Interviewer: The target is a VRR-NUC domain-containing protein from unclassified Caudoviricetes: MTPEGKVKKFIDKYMAEHFPEAWKYNPPGGAFGKAGVPDKFFLYKGVLIAIEAKAEDGKPTKLQLRNLQQLKEQGAIAAIVKGENLERMDQIRKAVKELLVKRGVETW

The starting antibody Fv, numbered sequentially along each chain, is: VH: QVQLQQSGPELVKPGVSVKISCKASGYTFTEYMMYWVKQRPGQGLEWIGWIRTRYGRTKYNEKFKGKATLTADTSSSTASMQLSSLTSEDSAVYFCARFDYFALEYWGQGTSVTVSS VL: DIVLTQSPASLAVSLGQRATISCRASESVDDVLESYMNWYQQKPGQPPKLLIYRTSYLDSGIPARFSGSGSRTDFTLTINPVEADDVATYYCQQSDSSPRTFGSGTKLEIK

Designer: Every structure and binding outcome here comes from computation rather than experiment.

Interviewer: Can heavy-chain R52Y be regarded as beneficial for engaging the target?

Designer: No, it is predicted to be severely detrimental. In CDR-H2, R52 rests against target L86 and forms a salt bridge with D90. Tyrosine cannot supply that charge, which may matter in this setting, and the variant has no reliable modelled pose.

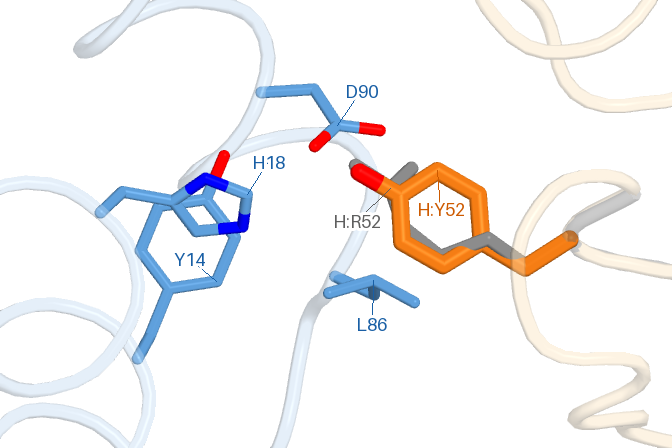
Heavy-chain R52Y overlaid on the earlier pose near target L86 and D90, with the old side chain gray, the new orange and target residues blue. Only one of the repeated predictions is pictured each time, with dashes for its possible hydrogen bonds; the discussion ignores those that don't recur across predictions.

Interviewer: I need something at least as good as the working design. Does heavy-chain M33E with R52N clear that bar?

Designer: No, it is predicted to fall far short, with no dependable pose. CDR-H1's M33 lies against target L86 and E87, so glutamate there might be repelled, but R52's bridge to target D90 is also removed.

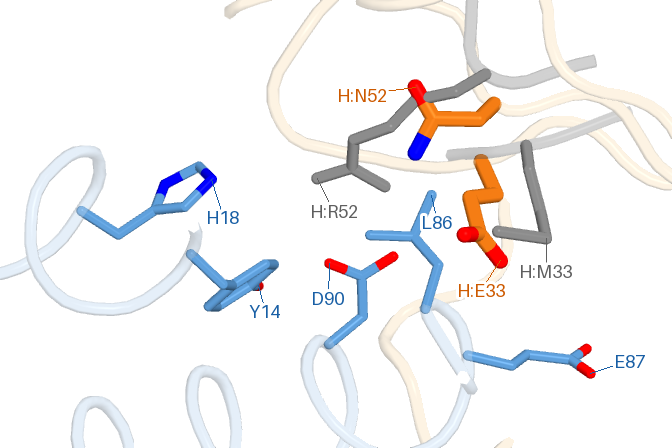
Heavy-chain M33E and R52N near target L86, E87 and D90.

Interviewer: Would heavy-chain Y101G be expected to raise or lower binding?

Designer: Raise it, the prediction says, so this becomes the working design. The CDR-H3 tyrosine lies against target D90, Q91 and K94, which glycine only grazes. However, heavy-chain F102 gains contact with target K94 and A95, and heavy-chain R52 hydrogen-bonds to target H18. Removing bulk may let the neighbours settle closer.

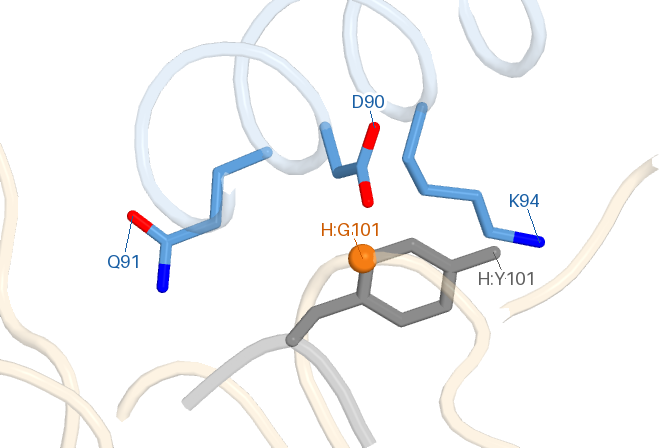
Heavy-chain Y101G beside target D90, Q91 and K94.

Interviewer: What is the expected outcome of heavy-chain D100N with light-chain E34I?

Designer: Binding is predicted to be much impaired, and no convincing pose emerges. The mutations remove salt bridges from CDR-H3 to target K94 and from CDR-L1 to target K72, respectively. Either loss could contribute.

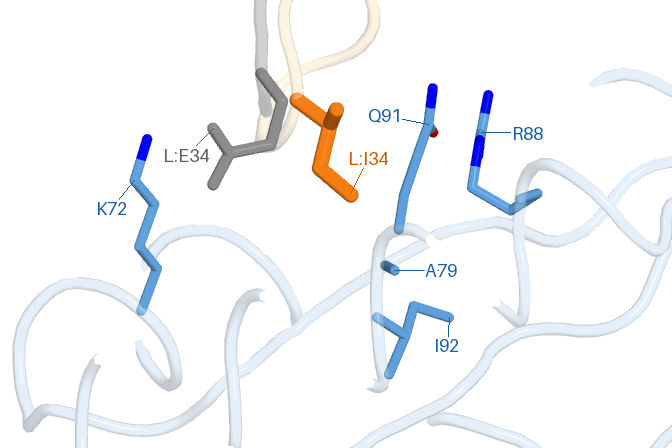
Light-chain E34I near target K72, A79 and I92.

Interviewer: Could heavy-chain R54H with light-chain E34W give a tighter predicted hold?

Designer: No, the predicted hold stays similar, and neither is kept. Histidine gives up arginine's salt bridge to target E17. Tryptophan loses the bridge to target K72 but nestles against I77 and A95 and hydrogen-bonds to A78's backbone, perhaps compensating.

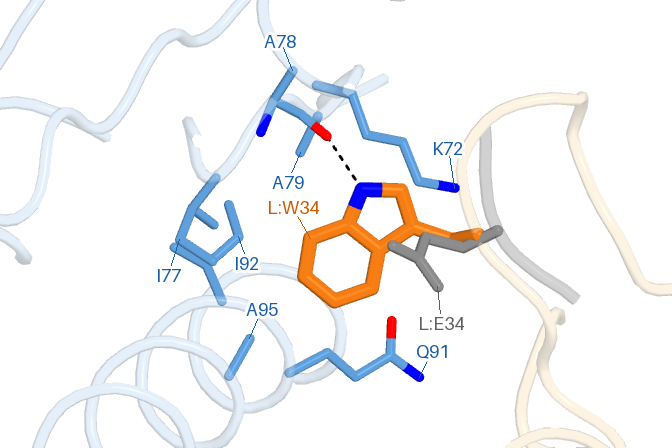
Light-chain E34W among target K72, I77, A78 and A95.

Interviewer: Does heavy-chain M33I make the binder less effective?

Designer: No, it is modelled as equally effective, so methionine stays. Isoleucine covers the same target residues, L86 and E87, suggesting that another hydrophobic side chain can serve. Light-chain L33 and E34 lose contacts with target I80 and K72 without evident cost.

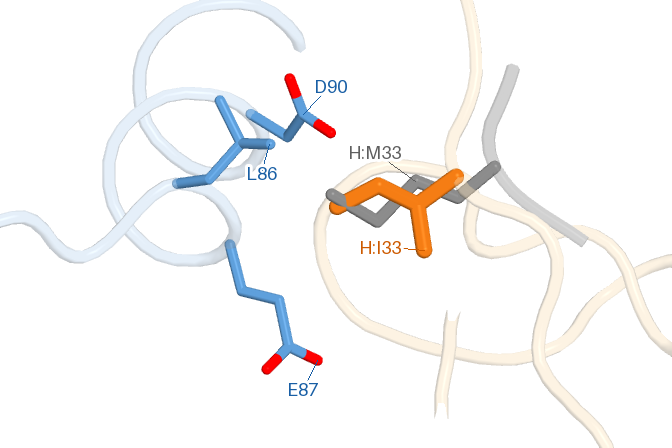
Heavy-chain M33I beside target L86 and E87.

Interviewer: Is light-chain Y53W beneficial?

Designer: No, it is predicted to be detrimental. This framework tyrosine touches and hydrogen-bonds to target E98. Tryptophan contacts target K94 and E98 but makes no such bond. Light-chain R54 also loses its bridge to E98, and heavy-chain F102 leaves target A95, so the larger ring may disturb its surroundings.

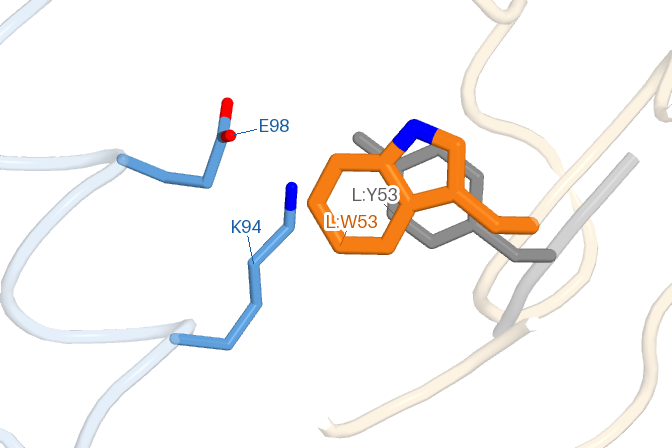
Light-chain Y53W beside target K94 and E98.

Interviewer: Does light-chain S95N measure up to the working design?

Designer: Yes, it matches it in the prediction, but is not adopted. This CDR-L3 residue bonds to target Q91 through its backbone, which asparagine preserves. Elsewhere, target E87 trades a hydrogen bond from heavy-chain Y35 for a salt bridge with heavy-chain K59.

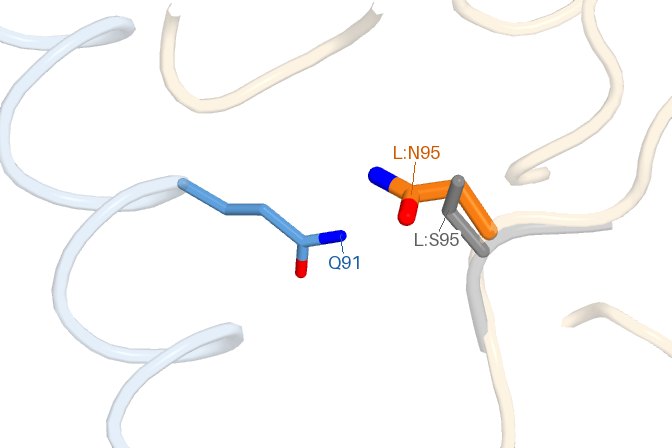
Light-chain S95N beside target Q91.

Interviewer: Which way would heavy-chain G101L with light-chain D96N move predicted binding?

Designer: Sharply down, most likely, with no trustworthy pose. Leucine restores bulk where glycine sits near target D90, Q91 and K94. Asparagine removes the charge behind CDR-L3's salt bridge to target R88. Their effects cannot be separated.

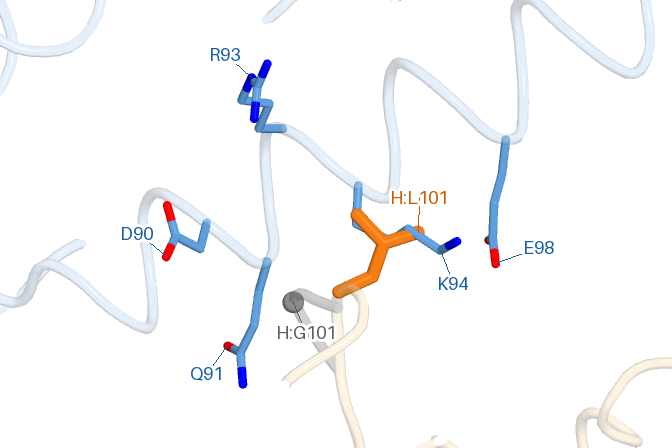
Heavy-chain G101L overlaid on the earlier pose near target D90, Q91 and K94.

Interviewer: What is expected from light-chain Y53F?

Designer: Likely a large impairment, without a credible pose. Phenylalanine lacks only the hydroxyl that bonds to target E98. Together with the tryptophan result, this suggests an aromatic ring alone is insufficient here.

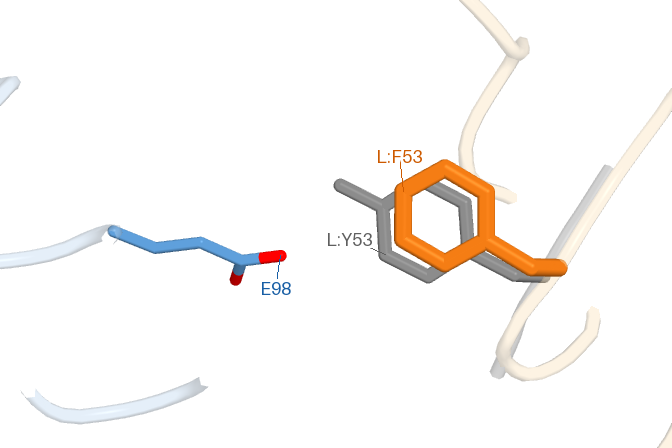
Light-chain Y53F beside target E98.

Interviewer: Could heavy-chain D100W with light-chain S95Q tighten the modelled hold?

Designer: No, a looser hold is predicted. Tryptophan touches target K94 without aspartate's salt bridge, while glutamine bonds to target E87 in place of the backbone link to Q91. Heavy-chain R52 also approaches the like-charged target R93. Any of these might hurt.

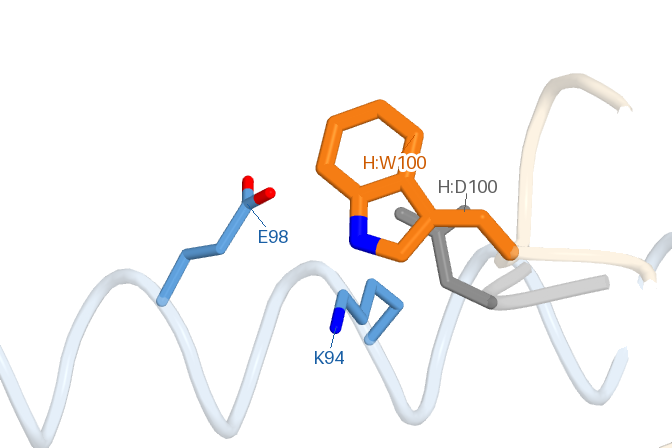
Heavy-chain D100W near target K94 and E98.

Interviewer: Does heavy-chain R52Y with light-chain D30T make the binder less effective?

Designer: No, it is modelled as more effective, and both enter the working design. Tyrosine keeps the contact with target L86 but loses the bonds to H18 and D90. CDR-L1 position 30 has no consistent target contact either way, though nearby light-chain V32 gains contacts with target L68 and K72. Since R52Y fared badly before, context seems decisive: heavy-chain G101, light-chain T30 or both may accommodate it.

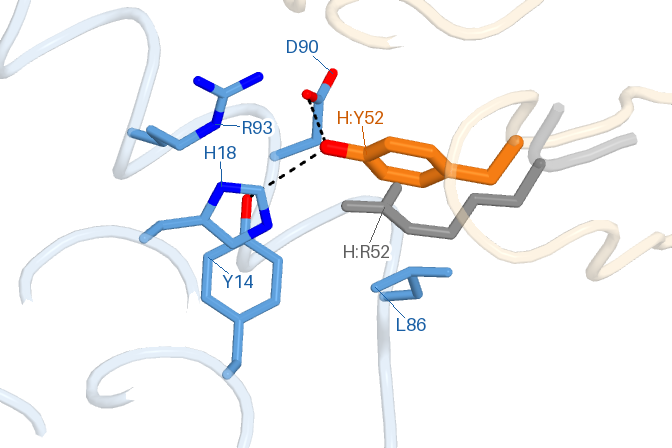
Heavy-chain R52Y near target H18, L86 and D90.

Interviewer: Can heavy-chain E31M with G101H be considered beneficial?

Designer: No, the predicted effect is detrimental. In CDR-H1, methionine loses glutamate's salt bridge to target R93 and its backbone bonds to R93 and K94. Histidine keeps the backbone bond to target Q91 and adds contact with D90 and K94. Bulk at 101 again accompanies a poorer result, though it is not isolated here.

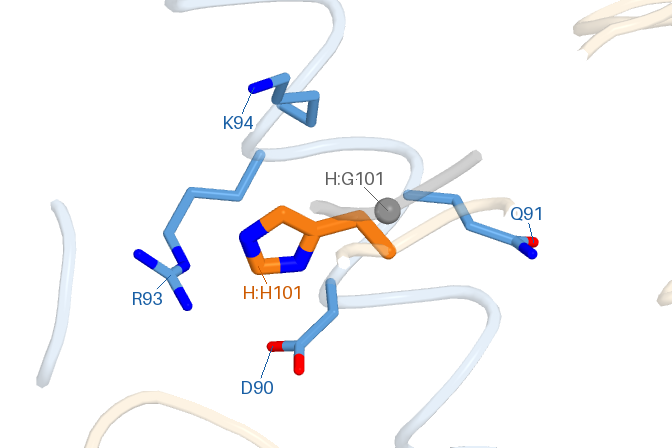
Heavy-chain G101H beside target D90, Q91 and K94.

Interviewer: Does heavy-chain E31I with Y52D reach the working design's level?

Designer: Yes, it is predicted to match it, and the working design stands. Isoleucine keeps a backbone bond to target R93 without the salt bridge, and aspartate still touches target L86. Apparently neither that bridge nor a positive charge at 52 is essential now.

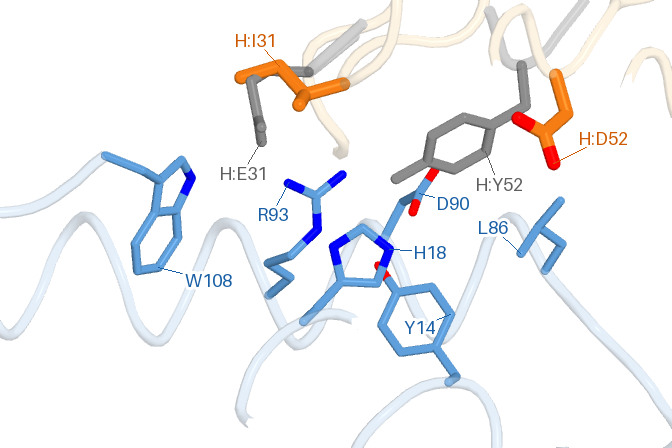
Heavy-chain E31I and Y52D near target L86, D90 and R93.

Interviewer: Is light-chain S95D predicted to raise or lower binding?

Designer: It is expected to lower it greatly. The backbone bond to target Q91 survives, so the contacts do not explain the drop. Since similarly sized asparagine is tolerated, I suspect the negative charge, perhaps through proximity to target E87.

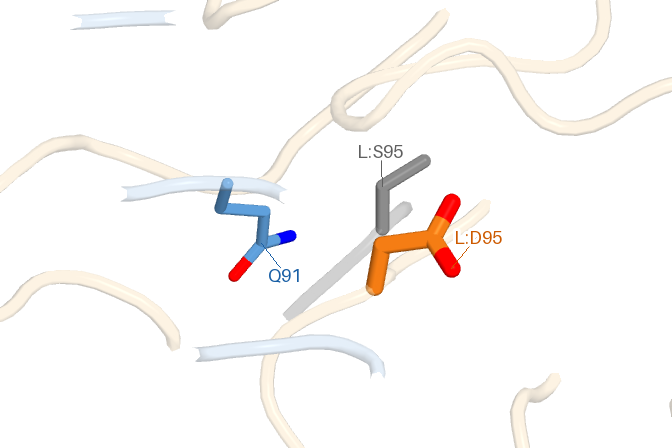
Light-chain S95D beside target Q91.

Interviewer: What outcome is expected for heavy-chain W50Y with Y55K?

Designer: Comparable binding is predicted, so neither is carried forward. In CDR-H2, Y50 still touches target E87 but loses tryptophan's hydrogen bond to it and the contact with L86. Lysine only brushes target E17, where tyrosine rests against it. These contacts seem to allow some latitude.

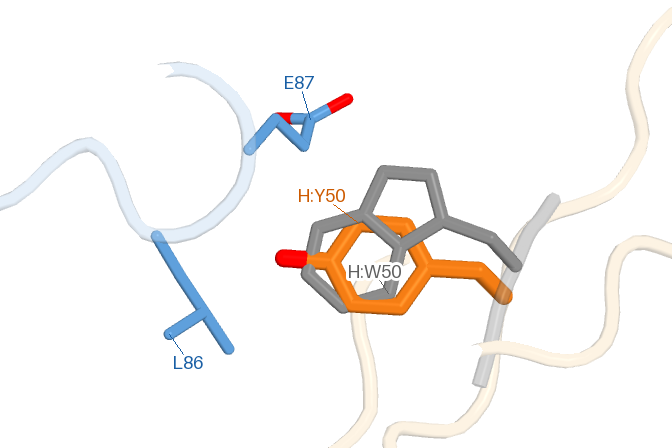
Heavy-chain W50Y beside target L86 and E87.

Interviewer: Could heavy-chain Y55H with light-chain Y36Q be expected to grip more tightly?

Designer: No, the predicted grip is far looser. Histidine swaps packing for a hydrogen bond to target E17. In CDR-L1, glutamine bonds to target Q91 but loses tyrosine's packing against R88 and Q91 and its bond to R88. Light-chain L33 also leaves target I92. Lost packing may be responsible, though neither mutation is isolated.

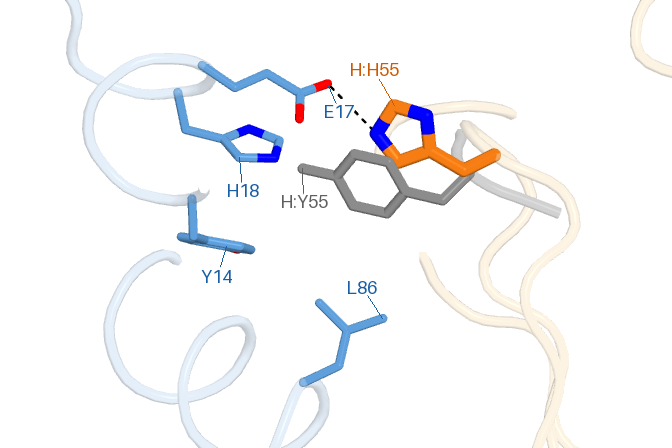
Heavy-chain Y55H near target Y14, E17 and H18.

Interviewer: Does heavy-chain T53A with light-chain Y36F make the binder less effective?

Designer: No, it is predicted to be more effective, and both are kept. Heavy-chain position 53 has no lasting target contact before or after. Phenylalanine drops the hydrogen bond to target R88 but still lies against R88 and Q91, suggesting the ring matters more than the hydroxyl. Heavy-chain Y55 gains contact with target Y14, and light-chain Y53 bonds to target E98. Neither mutation can take sole credit.

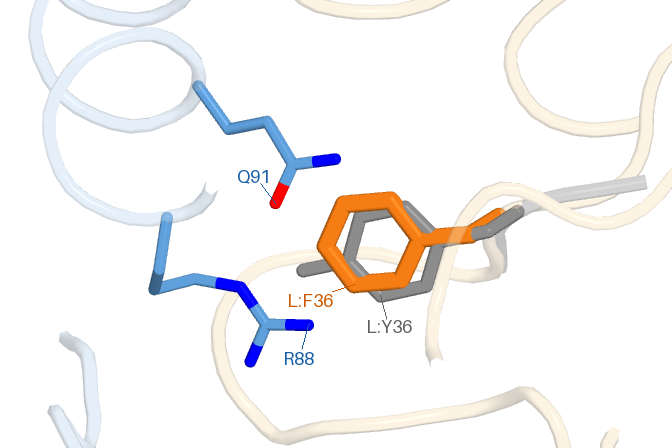
Light-chain Y36F beside target R88 and Q91.

Interviewer: Which design is best overall?

Designer: That one, predicted to bind far better than the start, with a confidently modelled interface. It carries heavy-chain R52Y, T53A and Y101G, plus light-chain D30T and Y36F: VH: QVQLQQSGPELVKPGVSVKISCKASGYTFTEYMMYWVKQRPGQGLEWIGWIYARYGRTKYNEKFKGKATLTADTSSSTASMQLSSLTSEDSAVYFCARFDGFALEYWGQGTSVTVSS VL: DIVLTQSPASLAVSLGQRATISCRASESVTDVLESFMNWYQQKPGQPPKLLIYRTSYLDSGIPARFSGSGSRTDFTLTINPVEADDVATYYCQQSDSSPRTFGSGTKLEIK

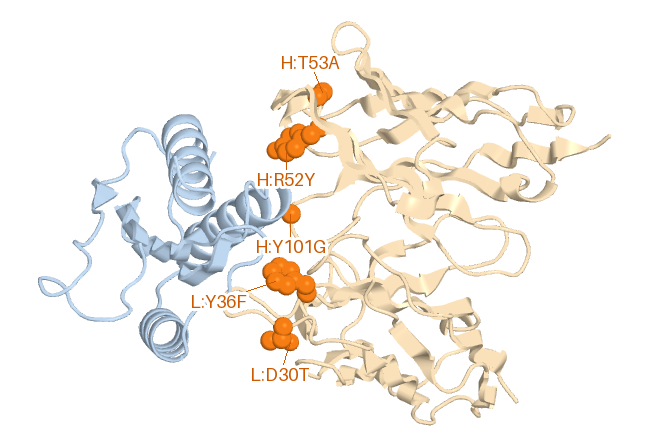
The final complex, with the target pale blue, the binder pale orange and side chains that differ from the start as orange spheres.

Interviewer: What does this target want from a binder?

Designer: The predictions favor close packing along the target's helix from L86 to E98. Glycine at heavy-chain 101 appears to let heavy-chain F102 reach target K94 and A95. Hydrophobic heavy-chain 33 covers target L86 and E87, and a ring at light-chain 36 covers target R88 and Q91. Alongside, light-chain V32 and L33 meet the target's strand at A78 to I80.

Polar partners complete the modelled interface. Light-chain Y53 and R54 engage target E98, light-chain D31 and D96 pair with target R88, and light-chain R100 and heavy-chain Y35 and W50 meet target E87. Heavy-chain Y52 bonds to target D90, though what suits that position depends on context, while heavy-chain R54 and Y55 engage target E17.

The predictions argue against bulk at heavy-chain 101, aspartate at light-chain 95, and phenylalanine or tryptophan at light-chain 53. They also suggest caution in replacing heavy-chain D100 or light-chain D96, although that evidence comes only from paired mutations.